Side chain changes in a minibinder against quinol monooxygenase

The target is a quinol monooxygenase from Oxalobacteraceae, or possibly one domain of it, with this sequence: MLVFSVTLTAKPDAGPALIELAAMLAPLSRAEPGCIRYDFLQSPHTPNKFVFFELWKSRADLDEHFQTSHFKTLAEQLPALIDGEAEAVSYETEGPKPGF

The starting design is a minibinder of 76 residues: GLEEVVEELLEVIGPDDPKLRHIARAYKDLVRTGDFPLAKSFLEMAEEAAEGRPEEEREEMDRLFDELERLAREQQ

Computed backbone of the complex, before any changes:
Amino acid sequence: MLVFSVTLTAKPDAGPALIELAAMLAPLSRAEPGCIRYDFLQSPHTPNKFVFFELWKSRADLDEHFQTSHFKTLAEQLPALIDGEAEAVSYETEGPKPGF
Amino acid sequence: GLEEVVEELLEVIGPDDPKLRHIARAYKDLVRTGDFPLAKSFLEMAEEAAEGRPEEEREEMDRLFDELERLAREQQ
């Protein structure tokens, strides 16, 4: 399994537009066969900081996600809405286990 | 108008394709709010998602997609 975490810093006043974009596109990502989890989260203390937190069955499934029209739409729209670049990291994992 | 064409499209899609139904409803909302670049992207996604459908349904959907595009251009 693969964790994929993307941190975004929204431009001033771009938060609502970024939220709308993510809300419109996330259901399409969740419908992908390889997608286990796809969350869009906002920091309550740093309201222009957002995170996509994703769990994929494999690297190959994440690579297929990058070829989808909804991912390409997101990637095309993001530069107008964020400061700097999206900070993306991935982790290989054996899957979810109880934290406690 | 826009709403009637989207409702006609939802009838052709049917209840068993929640992905394509979501795309159609999102398109309507995006045109209503004036987000025409994103609306265009959703229409393209709808066309792609319809590719696997039976030819008869596909032909009707293509007519409706063309009408939706025309209506959005008129509002733009």

The site lies on the target's helices. It includes the nonpolar side chains of Met24, Leu25, Pro27 and Leu28, along with the acidic Glu20 and the polar Ser69, His70, Thr73 and Gln77. The binder faces it with its second and third helices and the loop between them. All structures and outcomes here are computed predictions rather than measurements. Each trial makes one mutation in the incumbent, the best design so far, and is compared with it.

The first trial is D29T, in the binder's second helix, where Asp29 only grazes the target's Met24. The variant scores below the incumbent. It cannot be placed on the target with confidence, and so faint an original contact does little to explain why.

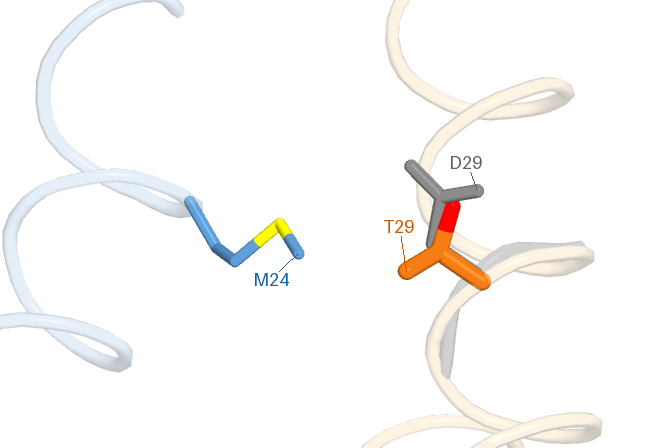
D29T overlaid on the incumbent's pose near target Met24, with the old side chain in gray, the new one in orange and the target's residues in blue. Only one of the repeated predictions is pictured each time, with dashes for its possible hydrogen bonds; some don't hold up in repeat predictions, and the text doesn't count them.

H22D changes a histidine in the same helix that hydrogen bonds to the backbone of target Met24 and rests against Pro27 and Leu28. This design scores below the incumbent and has no reliable pose. Aspartate probably cannot donate that hydrogen bond, and it puts a charge where a ring covered nonpolar surface.

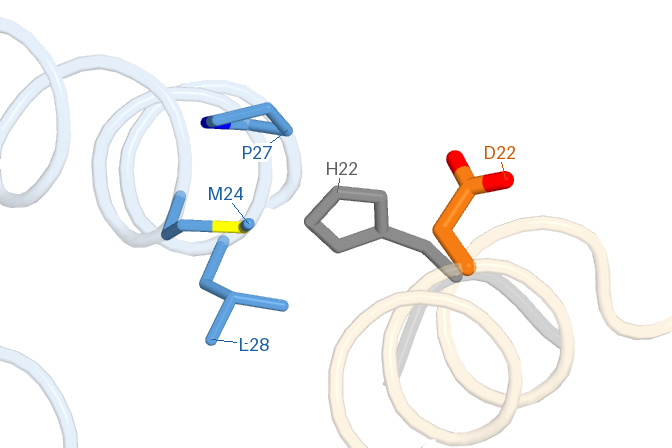
H22D overlaid on the incumbent's pose, with target Met24, Pro27 and Leu28.

D29L returns to the binder's Asp29, at the fringe of target Met24, with a hydrophobic side chain. Leucine scores below aspartate, and the binder's placement is uncertain. Since neither threonine nor leucine serves here, the aspartate may have a role that its target contacts do not reveal.

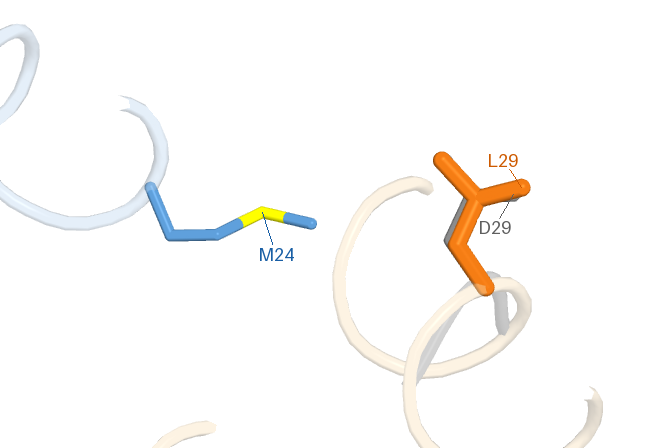
D29L overlaid on the incumbent's pose beside target Met24.

In the binder's third helix, M45W replaces a methionine that lies against target Leu28, Ser69 and His70. The result scores below the incumbent, with no dependable model of the complex. A rigid indole may be too bulky for a space that flexible methionine can adapt to.

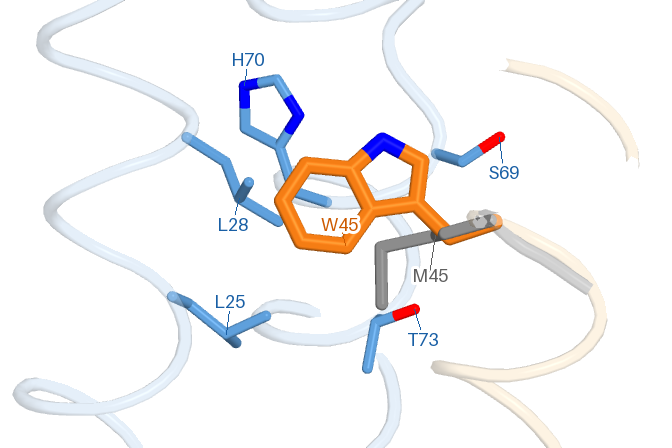
M45W overlaid on the incumbent's pose among target Leu25, Leu28, Ser69, His70 and Thr73.

I23Y puts an aromatic ring in place of the binder's Ile23, which touches target Leu28. Tyrosine scores below isoleucine. Its contacts cannot be read with confidence, but a longer side chain with a polar tip plausibly fits this nonpolar contact less well.

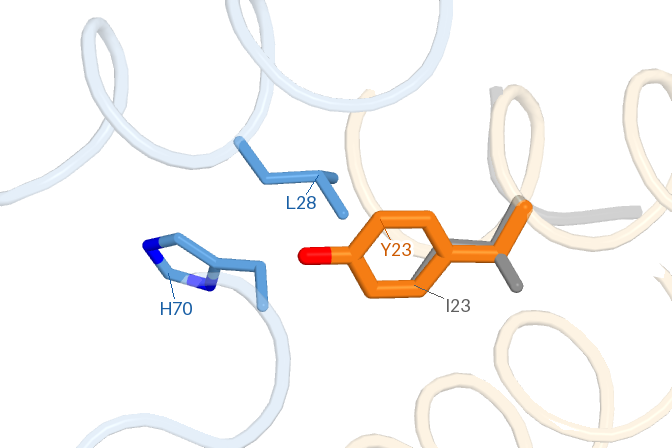
I23Y overlaid on the incumbent's pose, with target Leu28 and His70.

K19G removes the side chain of the binder's Lys19, another neighbor of target Leu28. The variant scores below the incumbent, and its pose is unresolved. Lysine's hydrocarbon stem can act as a packing surface, so glycine likely gives up that contact and may also loosen the helix.

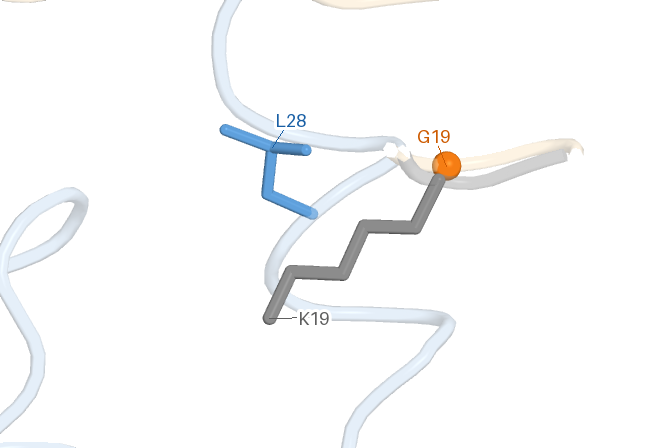
K19G overlaid on the incumbent's pose next to target Leu28.

T33K alters the binder's Thr33, a second-helix residue in only marginal contact with target Glu20. This mutation scores above the incumbent and is carried forward. Lys33 forms a salt bridge with Glu20, suggesting that length and positive charge let it engage a carboxylate that threonine hardly reaches. Elsewhere, the binder's Met45 gains contact with target Thr73 and loses it with Leu28.

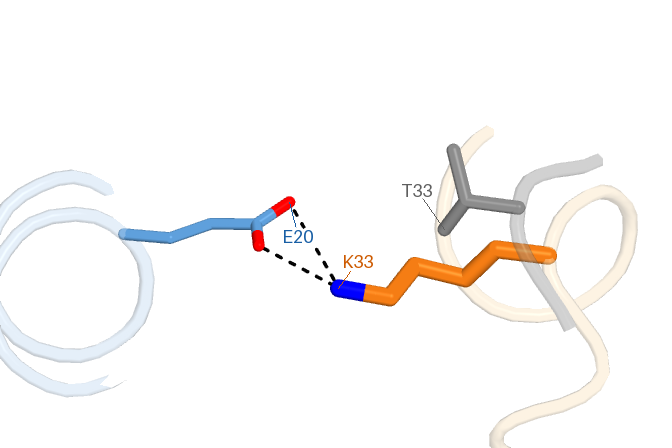
T33K shown with target Glu20.

E48N acts on the third helix, where the binder's Glu48 hydrogen bonds to target Ser69. The design scores far below the incumbent. Asn48 merely brushes the serine, and the hydrogen bond is gone. Being shorter and neutral, asparagine probably lacks both the reach and the accepting strength of glutamate.

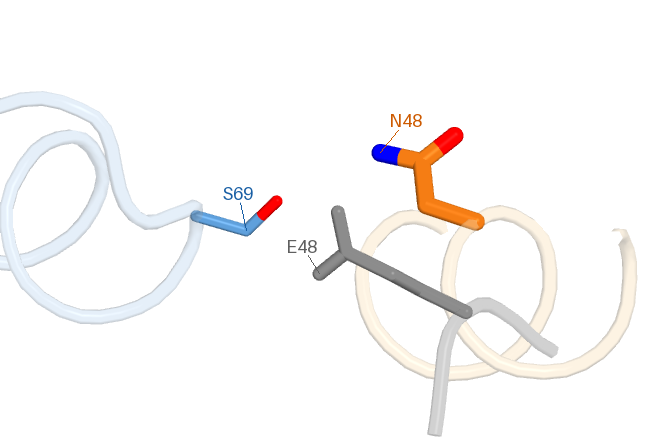
E48N shown with target Ser69.

With K19W, a large ring replaces the binder lysine that leans on target Leu28. Tryptophan scores far below lysine and yields no trustworthy pose. Taken with glycine, this suggests that the position needs a side chain of a particular shape, and that hydrophobic bulk is no substitute.

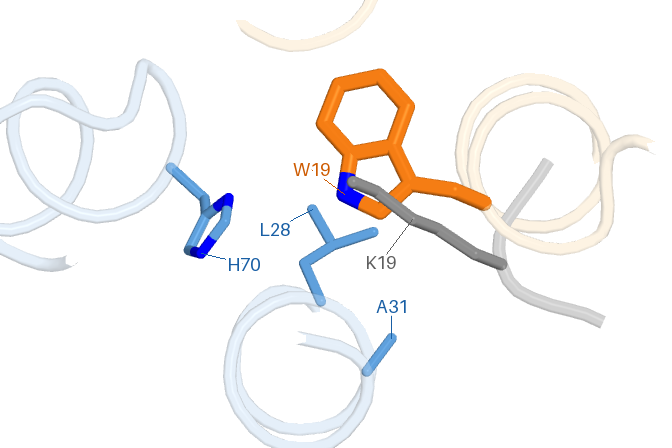
K19W shown with target Leu28, Ala31 and His70.

M45D introduces an acid at the binder's Met45, which in the incumbent nestles against target Leu25, His70 and Thr73. It scores far below the incumbent, leaving the complex poorly defined. Aspartate would likely underfill the space and bring a charge next to leucine. Both replacements tried here are consistent with a need for methionine's pliable, nonpolar chain.

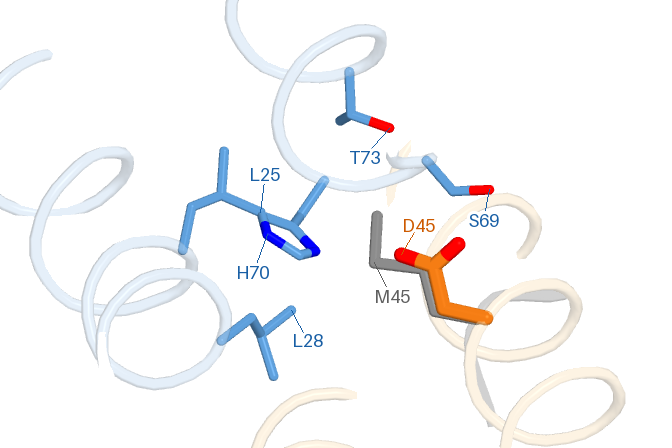
M45D overlaid on the incumbent's pose among target Leu25, Leu28, Ser69, His70 and Thr73.

E48D shortens the binder's Glu48, the hydrogen bond partner of target Ser69, by one carbon while preserving its charge. The shorter acid scores below the incumbent. Asp48 still bonds to Ser69, which may be why the drop is smaller than with asparagine. The contacts alone do not explain the remaining gap, though glutamate may offer better geometry and generally suits a helix better.

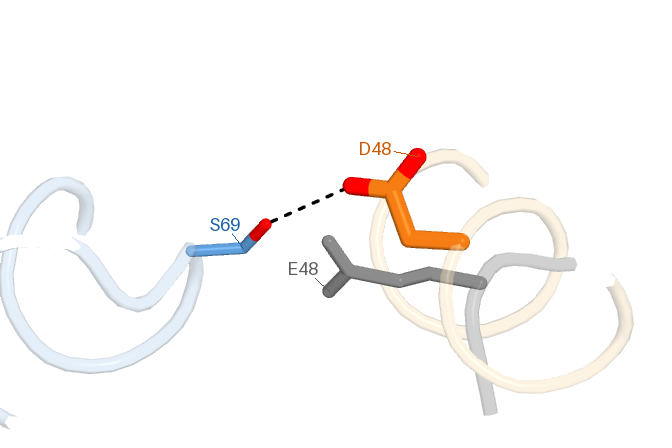
E48D shown with target Ser69.

A26V enlarges the binder's Ala26, which sits in the second helix and scarcely reaches target Met24. Valine scores above alanine, and this variant becomes the incumbent, with Lys33 retained. Val26 packs against Met24. Its extra methyl groups probably fill a small gap and shield more of the methionine from water.

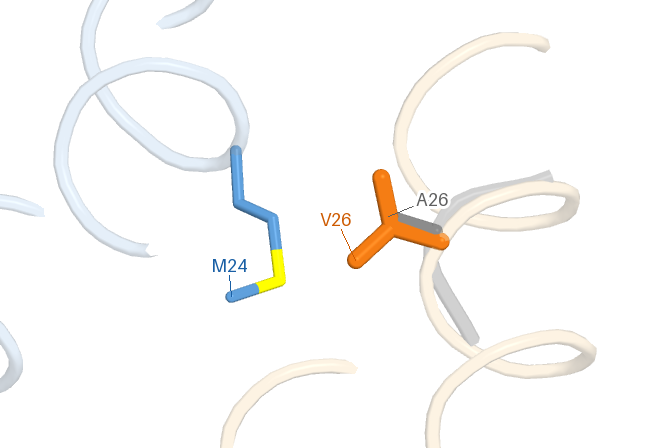
A26V shown with target Met24.

K33N exchanges the binder's Lys33, salt bridged to target Glu20, for a neutral amide. The variant scores far below the incumbent and has no convincing placement. Asparagine cannot form the ion pair, which supports the inference that lysine's charge and reach are what set it apart from threonine too.

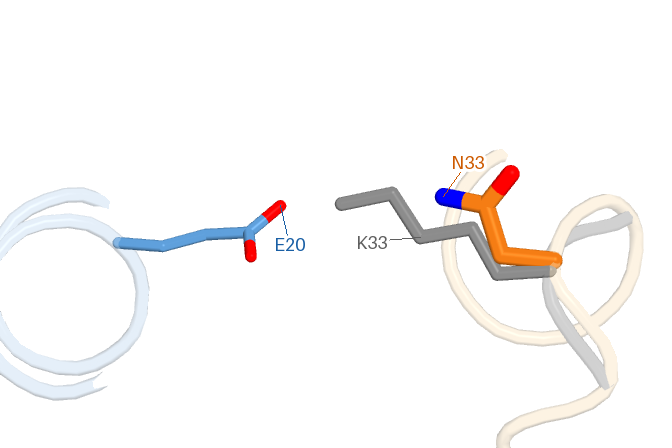
K33N overlaid on the incumbent's pose near target Glu20.

H22R revisits the binder's His22, with its hydrogen bond to the target's Met24 backbone and its contacts with Pro27 and Leu28. With arginine there, the design scores far below the incumbent. No firm pose emerges. Arginine can donate hydrogen bonds, so this result and that of aspartate together suggest that histidine's compact ring matters, holding a donor at a suitable distance while also packing.

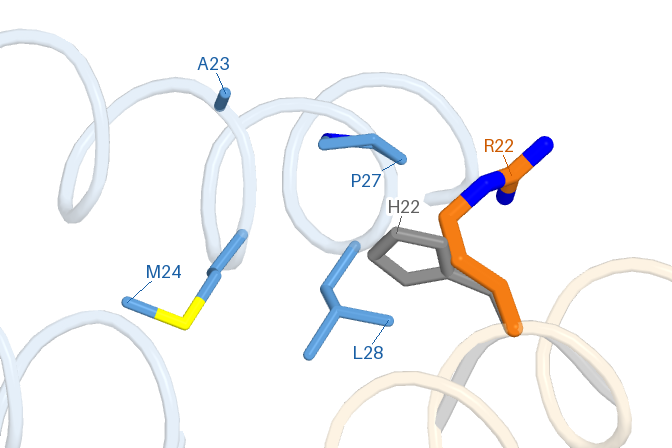
H22R overlaid on the incumbent's pose, with target Ala23, Met24, Pro27 and Leu28.

K19V places a short, branched residue where the binder's Lys19 meets target Leu28. It scores far below the incumbent, and the prediction does not settle on a binding mode. Valine may fall short of the leucine and is less at home in a helix. All three replacements here point toward a preference for a long, slender side chain, though a role for the charge cannot be excluded.

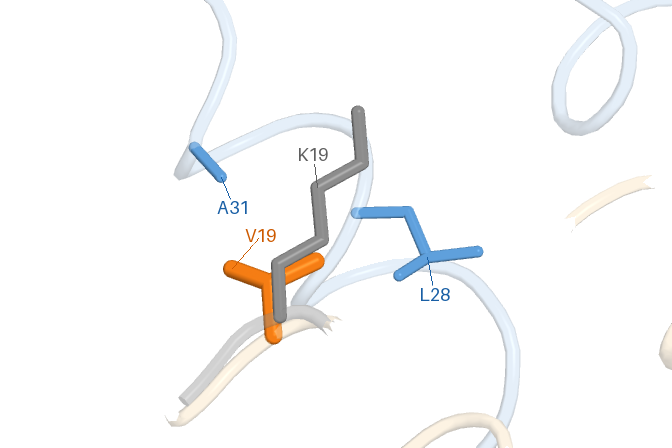
K19V overlaid on the incumbent's pose, with target Leu28 and Ala31.

D35R reverses the charge of Asp35 in the binder's loop. This residue has no consistent target contact in the incumbent, although in the starting design it lies near target Glu20. The variant scores above the incumbent and takes its place. Arg35 joins Lys33 in forming a salt bridge with Glu20, and the binder's Lys19 gains a contact with target Ala31. The likely benefit is that an attraction replaces a possible repulsion between acids.

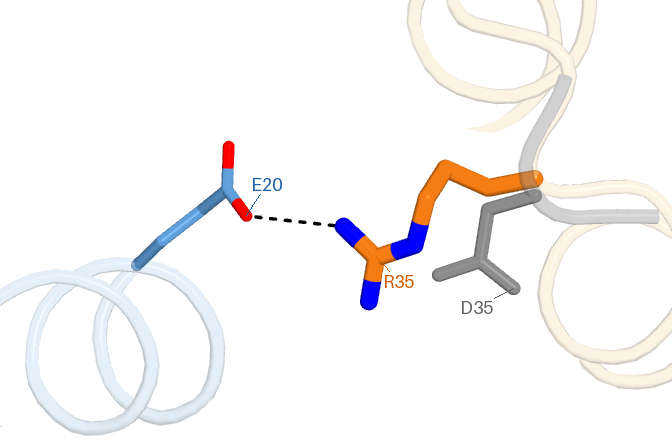
D35R shown with target Glu20.

The best design overall carries T33K, A26V and D35R. It scores far above the starting design, and its interface is predicted with confidence. Its sequence is: GLEEVVEELLEVIGPDDPKLRHIARVYKDLVRKGRFPLAKSFLEMAEEAAEGRPEEEREEMDRLFDELERLAREQQ

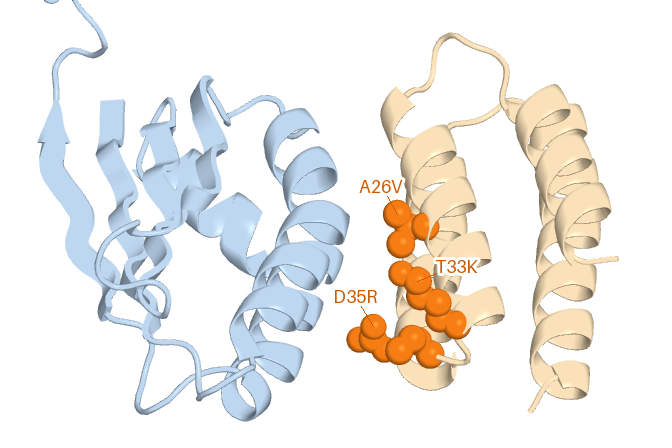
The whole final complex, with the target in pale blue, the binder in pale orange and the side chains changed by A26V, T33K and D35R as orange spheres.

For this target, the predictions favor a binder that covers the nonpolar patch with closely fitting side chains. On the binder, Val26, Leu30 and Phe42 gather around target Met24, while Phe42 and Met45 meet target Leu25, and Ile23 and the long Lys19 lie against target Leu28. Modest added bulk is favored at binder position 26, where alanine hardly makes contact. The binder's Leu30 and Phe42 are untested, as is Leu38, which ends up against target Gln77, so their roles rest on the modelled structure alone.

Around that patch, the predictions favor long, positive side chains at binder positions 33 and 35 to pair with target Glu20, histidine at 22 to bond to the target's Met24 backbone, and glutamate at 48 to reach target Ser69. They argue against large aromatic rings at binder positions 19, 23 and 45, glycine or valine at 19, an acid at 22 or 45, arginine at 22, and shorter side chains at 33 or 48. At position 29 they prefer aspartate to threonine or leucine, for reasons the contacts leave open.